# Side-chain changes in a minibinder against the methyltransferase RlmB

Target, 23S rRNA (guanosine(2251)-2'-O)-methyltransferase RlmB from an Acidobacteriota bacterium: MAILYGIHAVLEALKAHPERIERVCIERGRKDARVREILDLARLGRIPVSMEETSWLDRRAGGRRHQGVLCYAAEMSTFGVDEILQQAKSPGLLVVLDGIEDPQNVGAILRSAEAAGADGVFMPQRRSSGLGAAVVKASAGAASHVKVARVPNLARLFDSLKAAGFWVAGLDAAADRRIWEIDLTEPLALVLGGEGSGLGRLVKEKCDFLASLPIRGNVGSYNVSAAAGMALYEVLRQRSSRARQ

Starting minibinder, 92 residues: MEIRAYAQKEDDEIRAPVVIRDDDGTQLLRIRFRDSRFDVFLPDGTYYPDGREYSNENGDRSVRAEDNRLYVRIDDDRFRLEFDGNEVTLYR

Backbone model:
Amino acid sequence: MAILYGIHAVLEALKAHPERIERVCIERGRKDARVREILDLARLGRIPVSMEETSWLDRRAGGRRHQGVLCYAAEMSTFGVDEILQQAKSPGLLVVLDGIEDPQNVGAILRSAEAAGADGVFMPQRRSSGLGAAVVKASAGAASHVKVARVPNLARLFDSLKAAGFWVAGLDAAADRRIWEIDLTEPLALVLGGEGSGLGRLVKEKCDFLASLPIRGNVGSYNVSAAAGMALYEVLRQRSSRARQ
Amino acid sequence: MEIRAYAQKEDDEIRAPVVIRDDDGTQLLRIRFRDSRFDVFLPDGTYYPDGREYSNENGDRSVRAEDNRLYVRIDDDRFRLEFDGNEVTLYR
């Protein structure tokens, strides 16, 4: 059972999967128009609503910002590797997270992956974020749409992806080729590494190619969720150009 | 016939994804080259991993790797890709 908190996360969950919402909890006396929209959607879907004191919501949210709203929902479903691959579009698009543990970054990447039409997102069971409320909130509703698999071993995952016909491309600041110099129109698994450590050595070995984004600033790196968004955009750009040909 | 190939040398290992399409854009072969060895992907999804030689049942498609060279046959067309660091050269 997951707790979603905050106006946006609850609103998107009610729109996407109202059947998964068991109860909505609203702060007494709240008159915000967006909270009213949540109330209306819950009542339309015949979802129980409880009006709670602020202190009750504070305790349930565990110090997180709830904006006067939370809900209880079925936990975010996870998928099997084969299940995702069988359902992948042609050409498929996958995202793999290597050592990304910050729920804000994971949620933002899920948001970008959903927007790009990715068929699935993979992350290791260890040294990664859990799929709890923080990720769901940061994903701005995308967690209800995108398929996620947690895998015990990324190296074994890459073998499966390659056998399924996917190129495995790692995003690496040190790579000689820019992302736009690489053909991203074939079935693709885009691999993203943690900001401090980058891609693990074994992960780099398993990649078919590495690509970089240009950096002109002094900091020397992008936030990983921003880098993911830029790389996913280039995938879509190339695929749109090939479809016209 | 369109041949797309990109070579990248990483840790003294040359990696080169290769895609071969006909004039209509239909994929004929896809090859993942990695230092004298390769994987082949057929349009029907069949996958042949980690070889130095590949030939289909009819003998009209073949791939052979030797050192930094990839020899490909598709029907009557024969060509060689030669990889040198990040460079790729096509020979007919």

The site on the target combined nonpolar strand residues (Trp167, Phe209, Leu210), exposed backbone and several acidic side chains (Asp176, Asp183, Glu186, Glu205, Asp208). The binder faced it with a sheet of strands rich in arginine. Below, residues numbered up to 92 belong to the binder and higher numbers to the target. All structures and outcomes were computed predictions, untested by experiment.

Each mutant was compared with the parent sequence, meaning the best design up to that point.

## Contacts across the binder's sheet

The first mutant, Ala7Leu with Arg21Gln and Tyr47Lys, scored below the parent sequence. Ala7 had made a backbone hydrogen bond to target Arg177, Arg21 had formed a salt bridge with Glu186, and Tyr47 had rested against Ala163. The mutant could not be placed reliably on the target, so its new contacts were unknown.

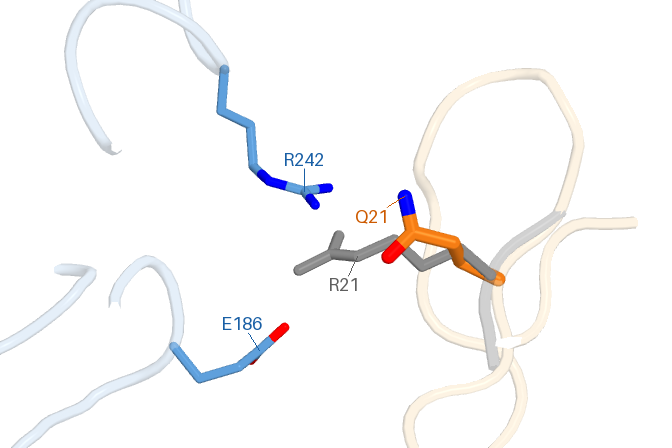
Arg21Gln is overlaid on the parent's pose, with the old side chain gray, the new one orange, and target Glu186 and Arg242 blue. Dashes in these pictures mark polar contacts in a single prediction; the discussion ignores those that don't recur across predictions.

Gln8Tyr, Tyr47Ala and Asn86Ser together were predicted to weaken binding. Gln8 had hydrogen-bonded to the backbone of target Leu210, and Asn86 to Asp176 and Arg177. No dependable binding mode emerged. A bulky tyrosine and a short serine may have missed these partners, while alanine removed the ring that met Ala163.

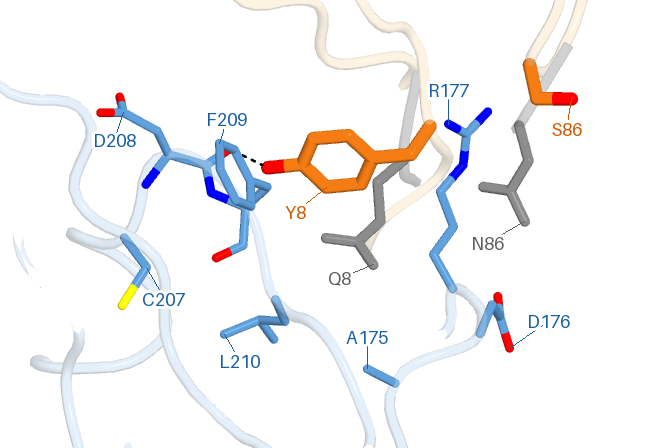
Gln8Tyr and Asn86Ser are shown near target Asp176, Arg177 and Leu210.

A mutant carrying Glu2Tyr, Arg30Gly and Arg34Gln ranked worse, and its placement was uncertain. Glu2 had only grazed target Arg242, whereas Arg30 and Arg34 had hydrogen-bonded to the backbone at Gly165 and Glu205, respectively. The arginines therefore seemed the more costly losses.

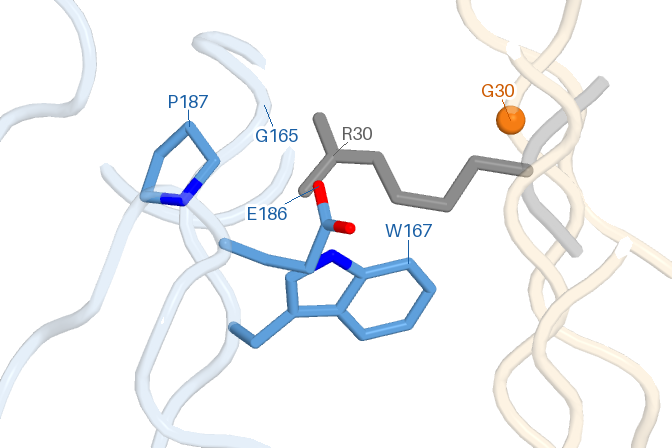
Arg30Gly is shown with target Gly165, Trp167, Glu186 and Pro187.

Combining Glu10Pro, Val18Gly and Arg30Tyr gave a mutant that scored below its parent, with no well-defined complex. Glu10 had lain against target Leu210, Val18 had brushed Trp167, and Arg30 had covered Gly165 and Trp167. Proline and glycine both tend to destabilize strands, so the sheet itself may have suffered.

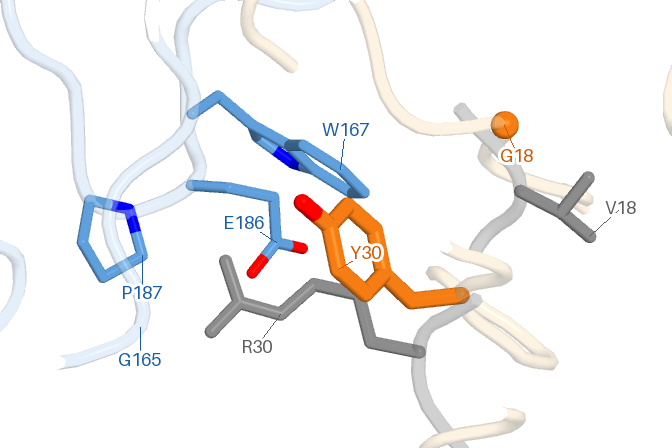
Arg30Tyr and Val18Gly are overlaid on the parent's pose near target Gly165 and Trp167.

Arg4Glu, Arg21Glu and Arg32Lys ranked worse as a set. These arginines had formed salt bridges with target Asp183, Glu186 and Asp208, respectively. Two charge reversals facing an acidic surface could have caused repulsion, but without a reliable structure no single change could be blamed.

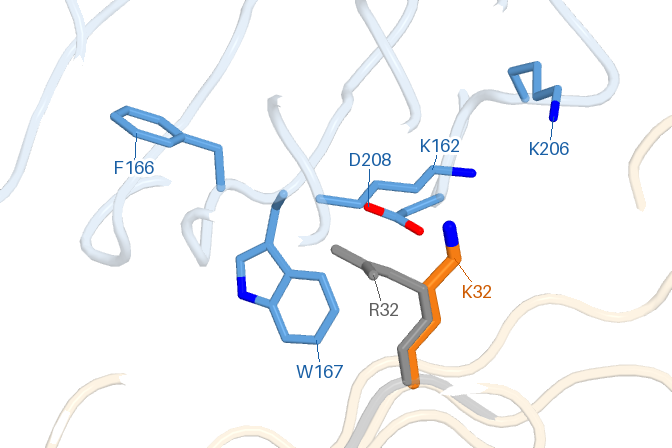
Arg32Lys is overlaid on the parent's pose near target Lys162, Trp167 and Asp208.

## The first strand and its surroundings

Glu10Ile alone was predicted to strengthen binding greatly, and this mutant became the parent sequence. Both side chains lay against target Leu210, but isoleucine offered a wholly nonpolar partner and is well suited to a strand. A better seating may explain the contacts gained elsewhere: hydrogen bonds from Gln8 to Asp176 and from Arg15 to the Glu205 backbone, and packing of Phe41 against Ala163.

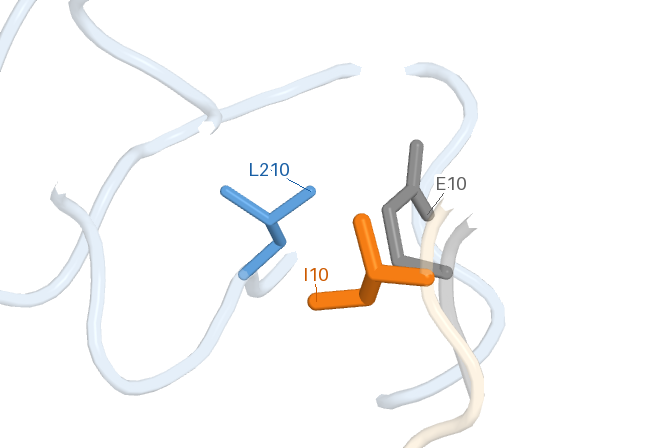
Glu10Ile is shown beside target Leu210.

With Gln8His, Arg30Glu and Phe41Met, the design scored far below the new parent and had no trustworthy placement. Gln8 had linked target Asp176 and the Leu210 backbone, Arg30 had lain on Trp167, and Phe41 had covered Ala163 and Gly165. Histidine may not have reproduced glutamine's hydrogen bonds, and glutamate probably brought an unwelcome charge near Glu186.

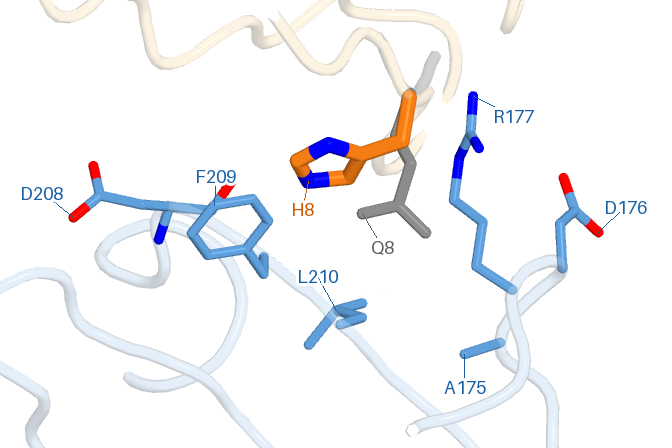
Gln8His is shown with target Asp176, Arg177 and Leu210.

Ala7Ser, Gln27Ala and Pro43Ala ranked better, and all three were carried forward. Ser7 kept the hydrogen bond to target Arg177, which ran through the binder's backbone. Gln27 had scarcely reached Glu186 in the parent, and neither new alanine made a lasting contact. Elsewhere, Arg30 lost its hydrogen bond to Gly165 and Phe41 its contact with Ala163. The contacts did not explain the gain.

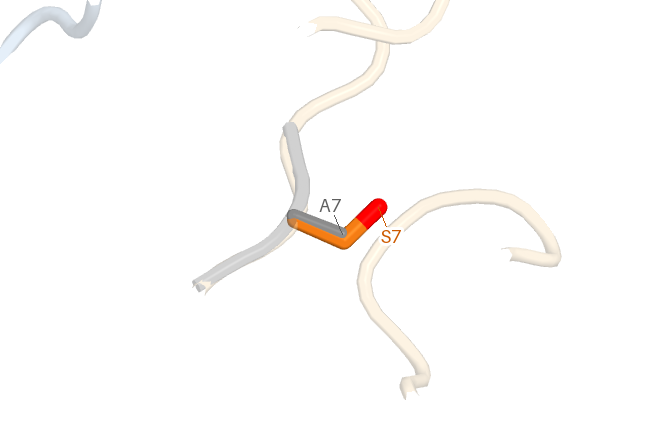
Ala7Ser is shown with no target residue close enough to be drawn.

The single change Arg4Glu left the ranking about the same and was not kept. Arg4 had paired with target Asp183 while sitting near the like-charged Arg242. Glu4 did the reverse, pairing with Arg242 while sitting near Asp183, which gained a salt bridge from Arg21. With both charges present on the target, the exchange apparently balanced out.

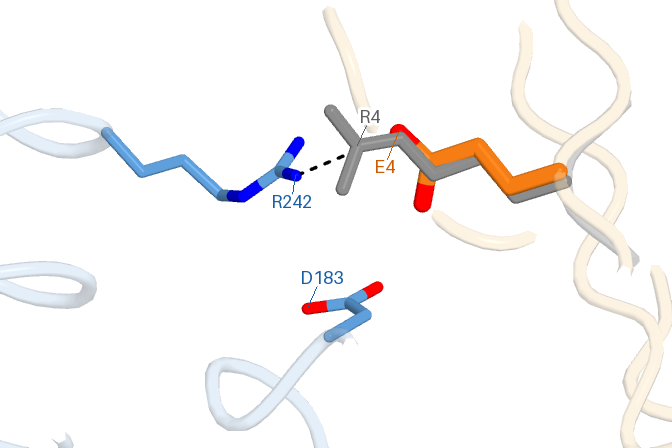
Arg4Glu is shown with target Asp183 and Arg242.

## The central strands and the aromatic flank

Arg15Pro, Arg21Leu and Arg32Met were predicted to weaken binding severely, and yielded no credible complex. Arg15 had hydrogen-bonded to the target backbone at Lys204, Glu205 and Cys207, and the three arginines had paired with Glu205, Glu186 and Asp208, respectively. Nonpolar replacements could supply none of this chemistry, and proline may also have distorted the second strand.

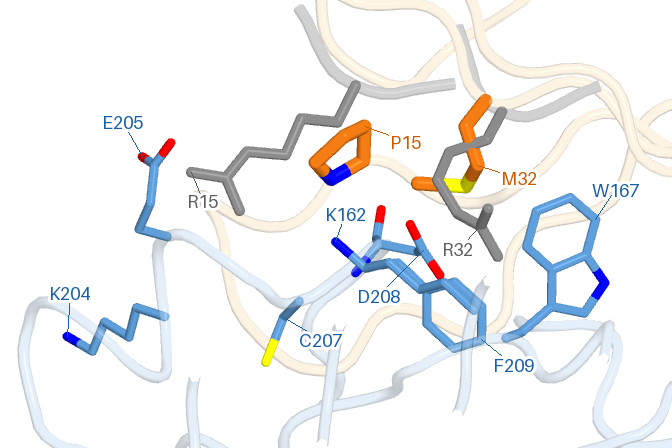
Arg32Met and Arg15Pro are overlaid on the parent's pose near target Trp167, Glu205 and Asp208.

The mutant with Arg15Lys, Val19His and Tyr47Ile ranked far worse and could not be positioned with confidence. Val19 had fitted against target Trp167 and Glu186, and Tyr47 against Lys162 and Ala163. Lysine kept the charge at position 15 but lacked arginine's broad array of hydrogen-bond donors. That loss, or the altered shapes at 19 and 47, could have been responsible.

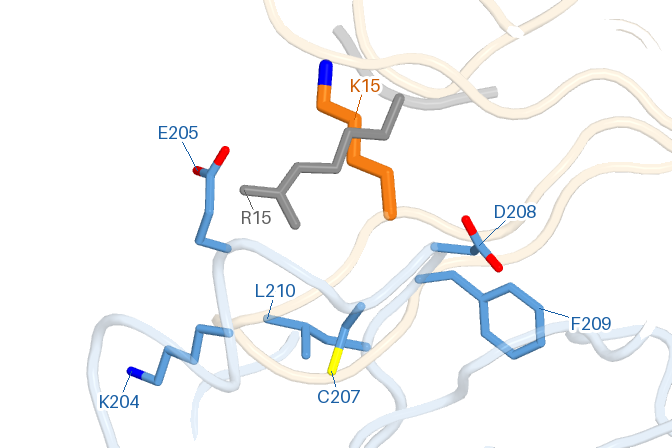
Arg15Lys is overlaid on the parent's pose near target Lys204, Glu205 and Cys207.

Arg32Lys, Arg34Lys and Phe41Ala together scored far below the parent sequence. Lys32 preserved most of the arginine's contacts, including the salt bridge to target Asp208 and packing against Trp167. Lys34, however, let go of Glu205, and Ala41 hardly reached Gly165, where phenylalanine had covered both it and Ala164. Positions 34 and 41 were thus the likelier causes.

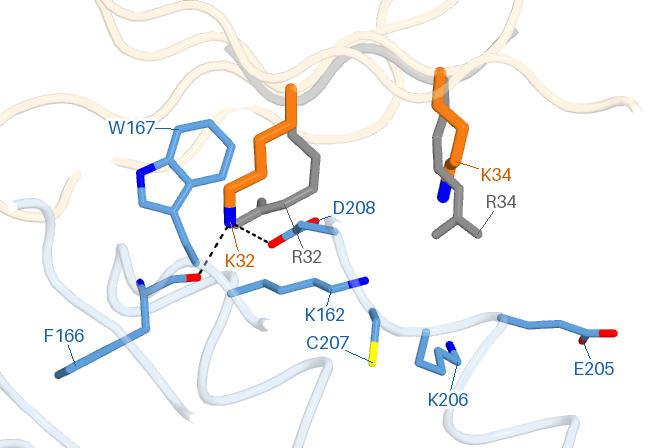
Arg32Lys and Arg34Lys are shown with target Trp167, Glu205 and Asp208.

Asp39Ser, Phe41Trp and Gly51Ala together scored above the parent sequence and were adopted. Trp41 lay against target Gly165, though no longer against Ala164, and Arg30 gained contact with Pro187. Positions 39 and 51 had no persistent target contact before or after. A broad ring may suit the backbone that glycine leaves exposed, but its effect could not be separated from the other two changes.

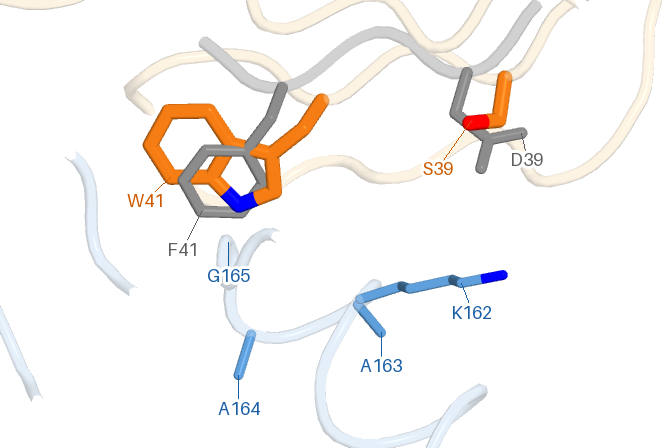
Phe41Trp and Asp39Ser are shown with target Lys162, Ala163, Ala164 and Gly165.

For Tyr6Ser, Gln8Glu and Tyr47Trp, predicted binding was much weaker and the binding mode unresolved. Tyr6 had nestled against target Ile182 and Phe209, a contact serine was probably too small to keep. Glutamate at 8 could not donate glutamine's hydrogen bonds and may have repelled Asp176. Whether tryptophan could replace Tyr47 against Lys162 and Ala163 remained unknown.

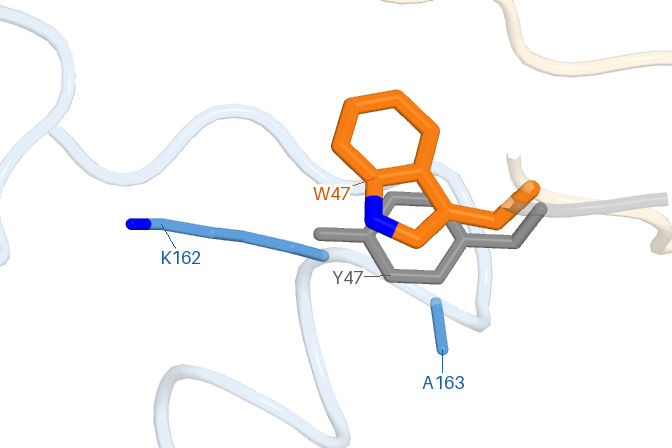
Tyr47Trp is shown with target Lys162 and Ala163.

## Arginines facing target Glu205 and Glu186

Arg34Val on its own ranked far worse. Arg34 had engaged target Glu205 through a salt bridge and a hydrogen bond to its backbone, whereas valine made no stable contact. Arg15 also lost its salt bridge to Glu205. Reach seemed to matter here, since lysine had earlier lost contact despite keeping the charge.

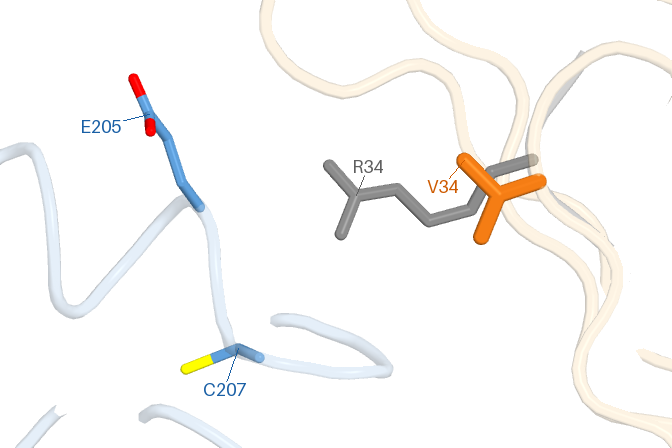
Arg34Val is shown with target Glu205 and Cys207.

Tested alone, Arg21Gln was predicted to weaken binding sharply, leaving no reliable placement. Arg21 had formed a salt bridge with target Glu186, which neutral glutamine could not replace. That attraction apparently outweighed any repulsion from nearby Arg242, consistent with the poorer ranking of every mutant that had removed Arg21.

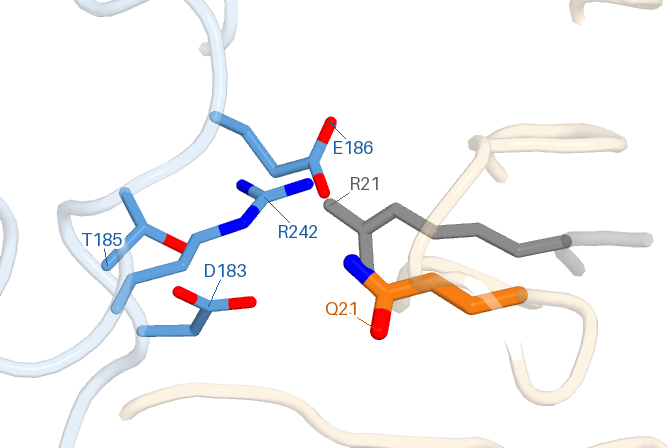
Arg21Gln is overlaid on the parent's pose near target Asp183, Glu186 and Arg242.

A mutant combining Arg15Glu, Arg21Glu and Arg34Ala scored far below its parent and gave no convincing complex. Arg15 and Arg34 had both paired with target Glu205, and Arg21 with Glu186. The changes removed these attractions, and the new glutamates probably added repulsion.

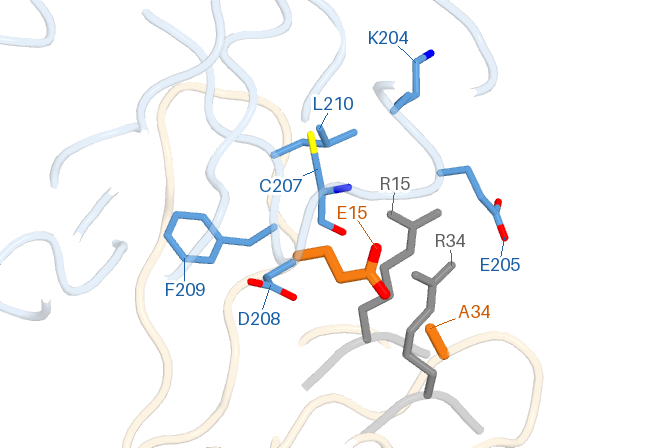
Arg15Glu and Arg34Ala are overlaid on the parent's pose near target Lys204, Glu205 and Cys207.

## The interface as a whole

The best design carried Ala7Ser, Glu10Ile, Gln27Ala, Asp39Ser, Phe41Trp, Pro43Ala and Gly51Ala. It ranked far better than the start, and its interface was predicted with confidence.

Its sequence: MEIRAYSQKIDDEIRAPVVIRDDDGTALLRIRFRDSRFSVWLADGTYYPDAREYSNENGDRSVRAEDNRLYVRIDDDRFRLEFDGNEVTLYR

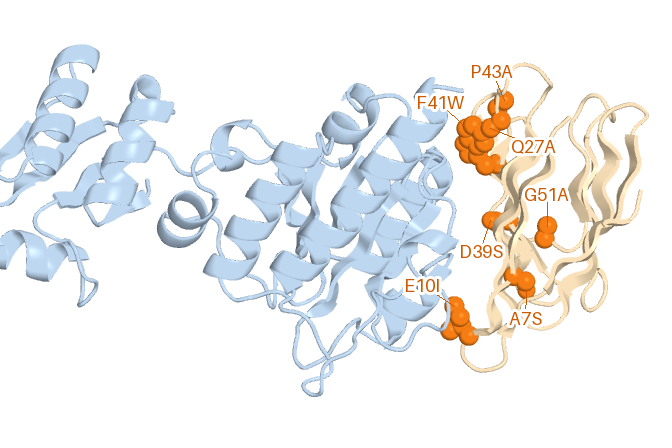
The final complex is shown with the target pale blue, the binder pale orange, and side chains that differ from the start as orange spheres.

The predictions favored a sheet presenting long, positive side chains to the target's acids and exposed backbone. Single changes supported Arg21 opposite Glu186 and Arg34 opposite Glu205. Arg15, by Glu205, and Arg30 and Arg32, on Trp167, also appeared important, although they were only changed in combination. Position 4, between opposite target charges, accepted either arginine or glutamate.

Around these charges, the predictions favored nonpolar packing, most clearly isoleucine at 10 against Leu210. With less direct support, they favored aromatic rings at 6, 41 and 47 and hydrogen-bonding amides at 8 and 86. They argued against removing the central arginines or placing acids opposite Asp176, Glu186 and Glu205. Mutants that substituted lysine for those arginines, or put proline or glycine into the strands, also ranked worse, though each carried other changes as well.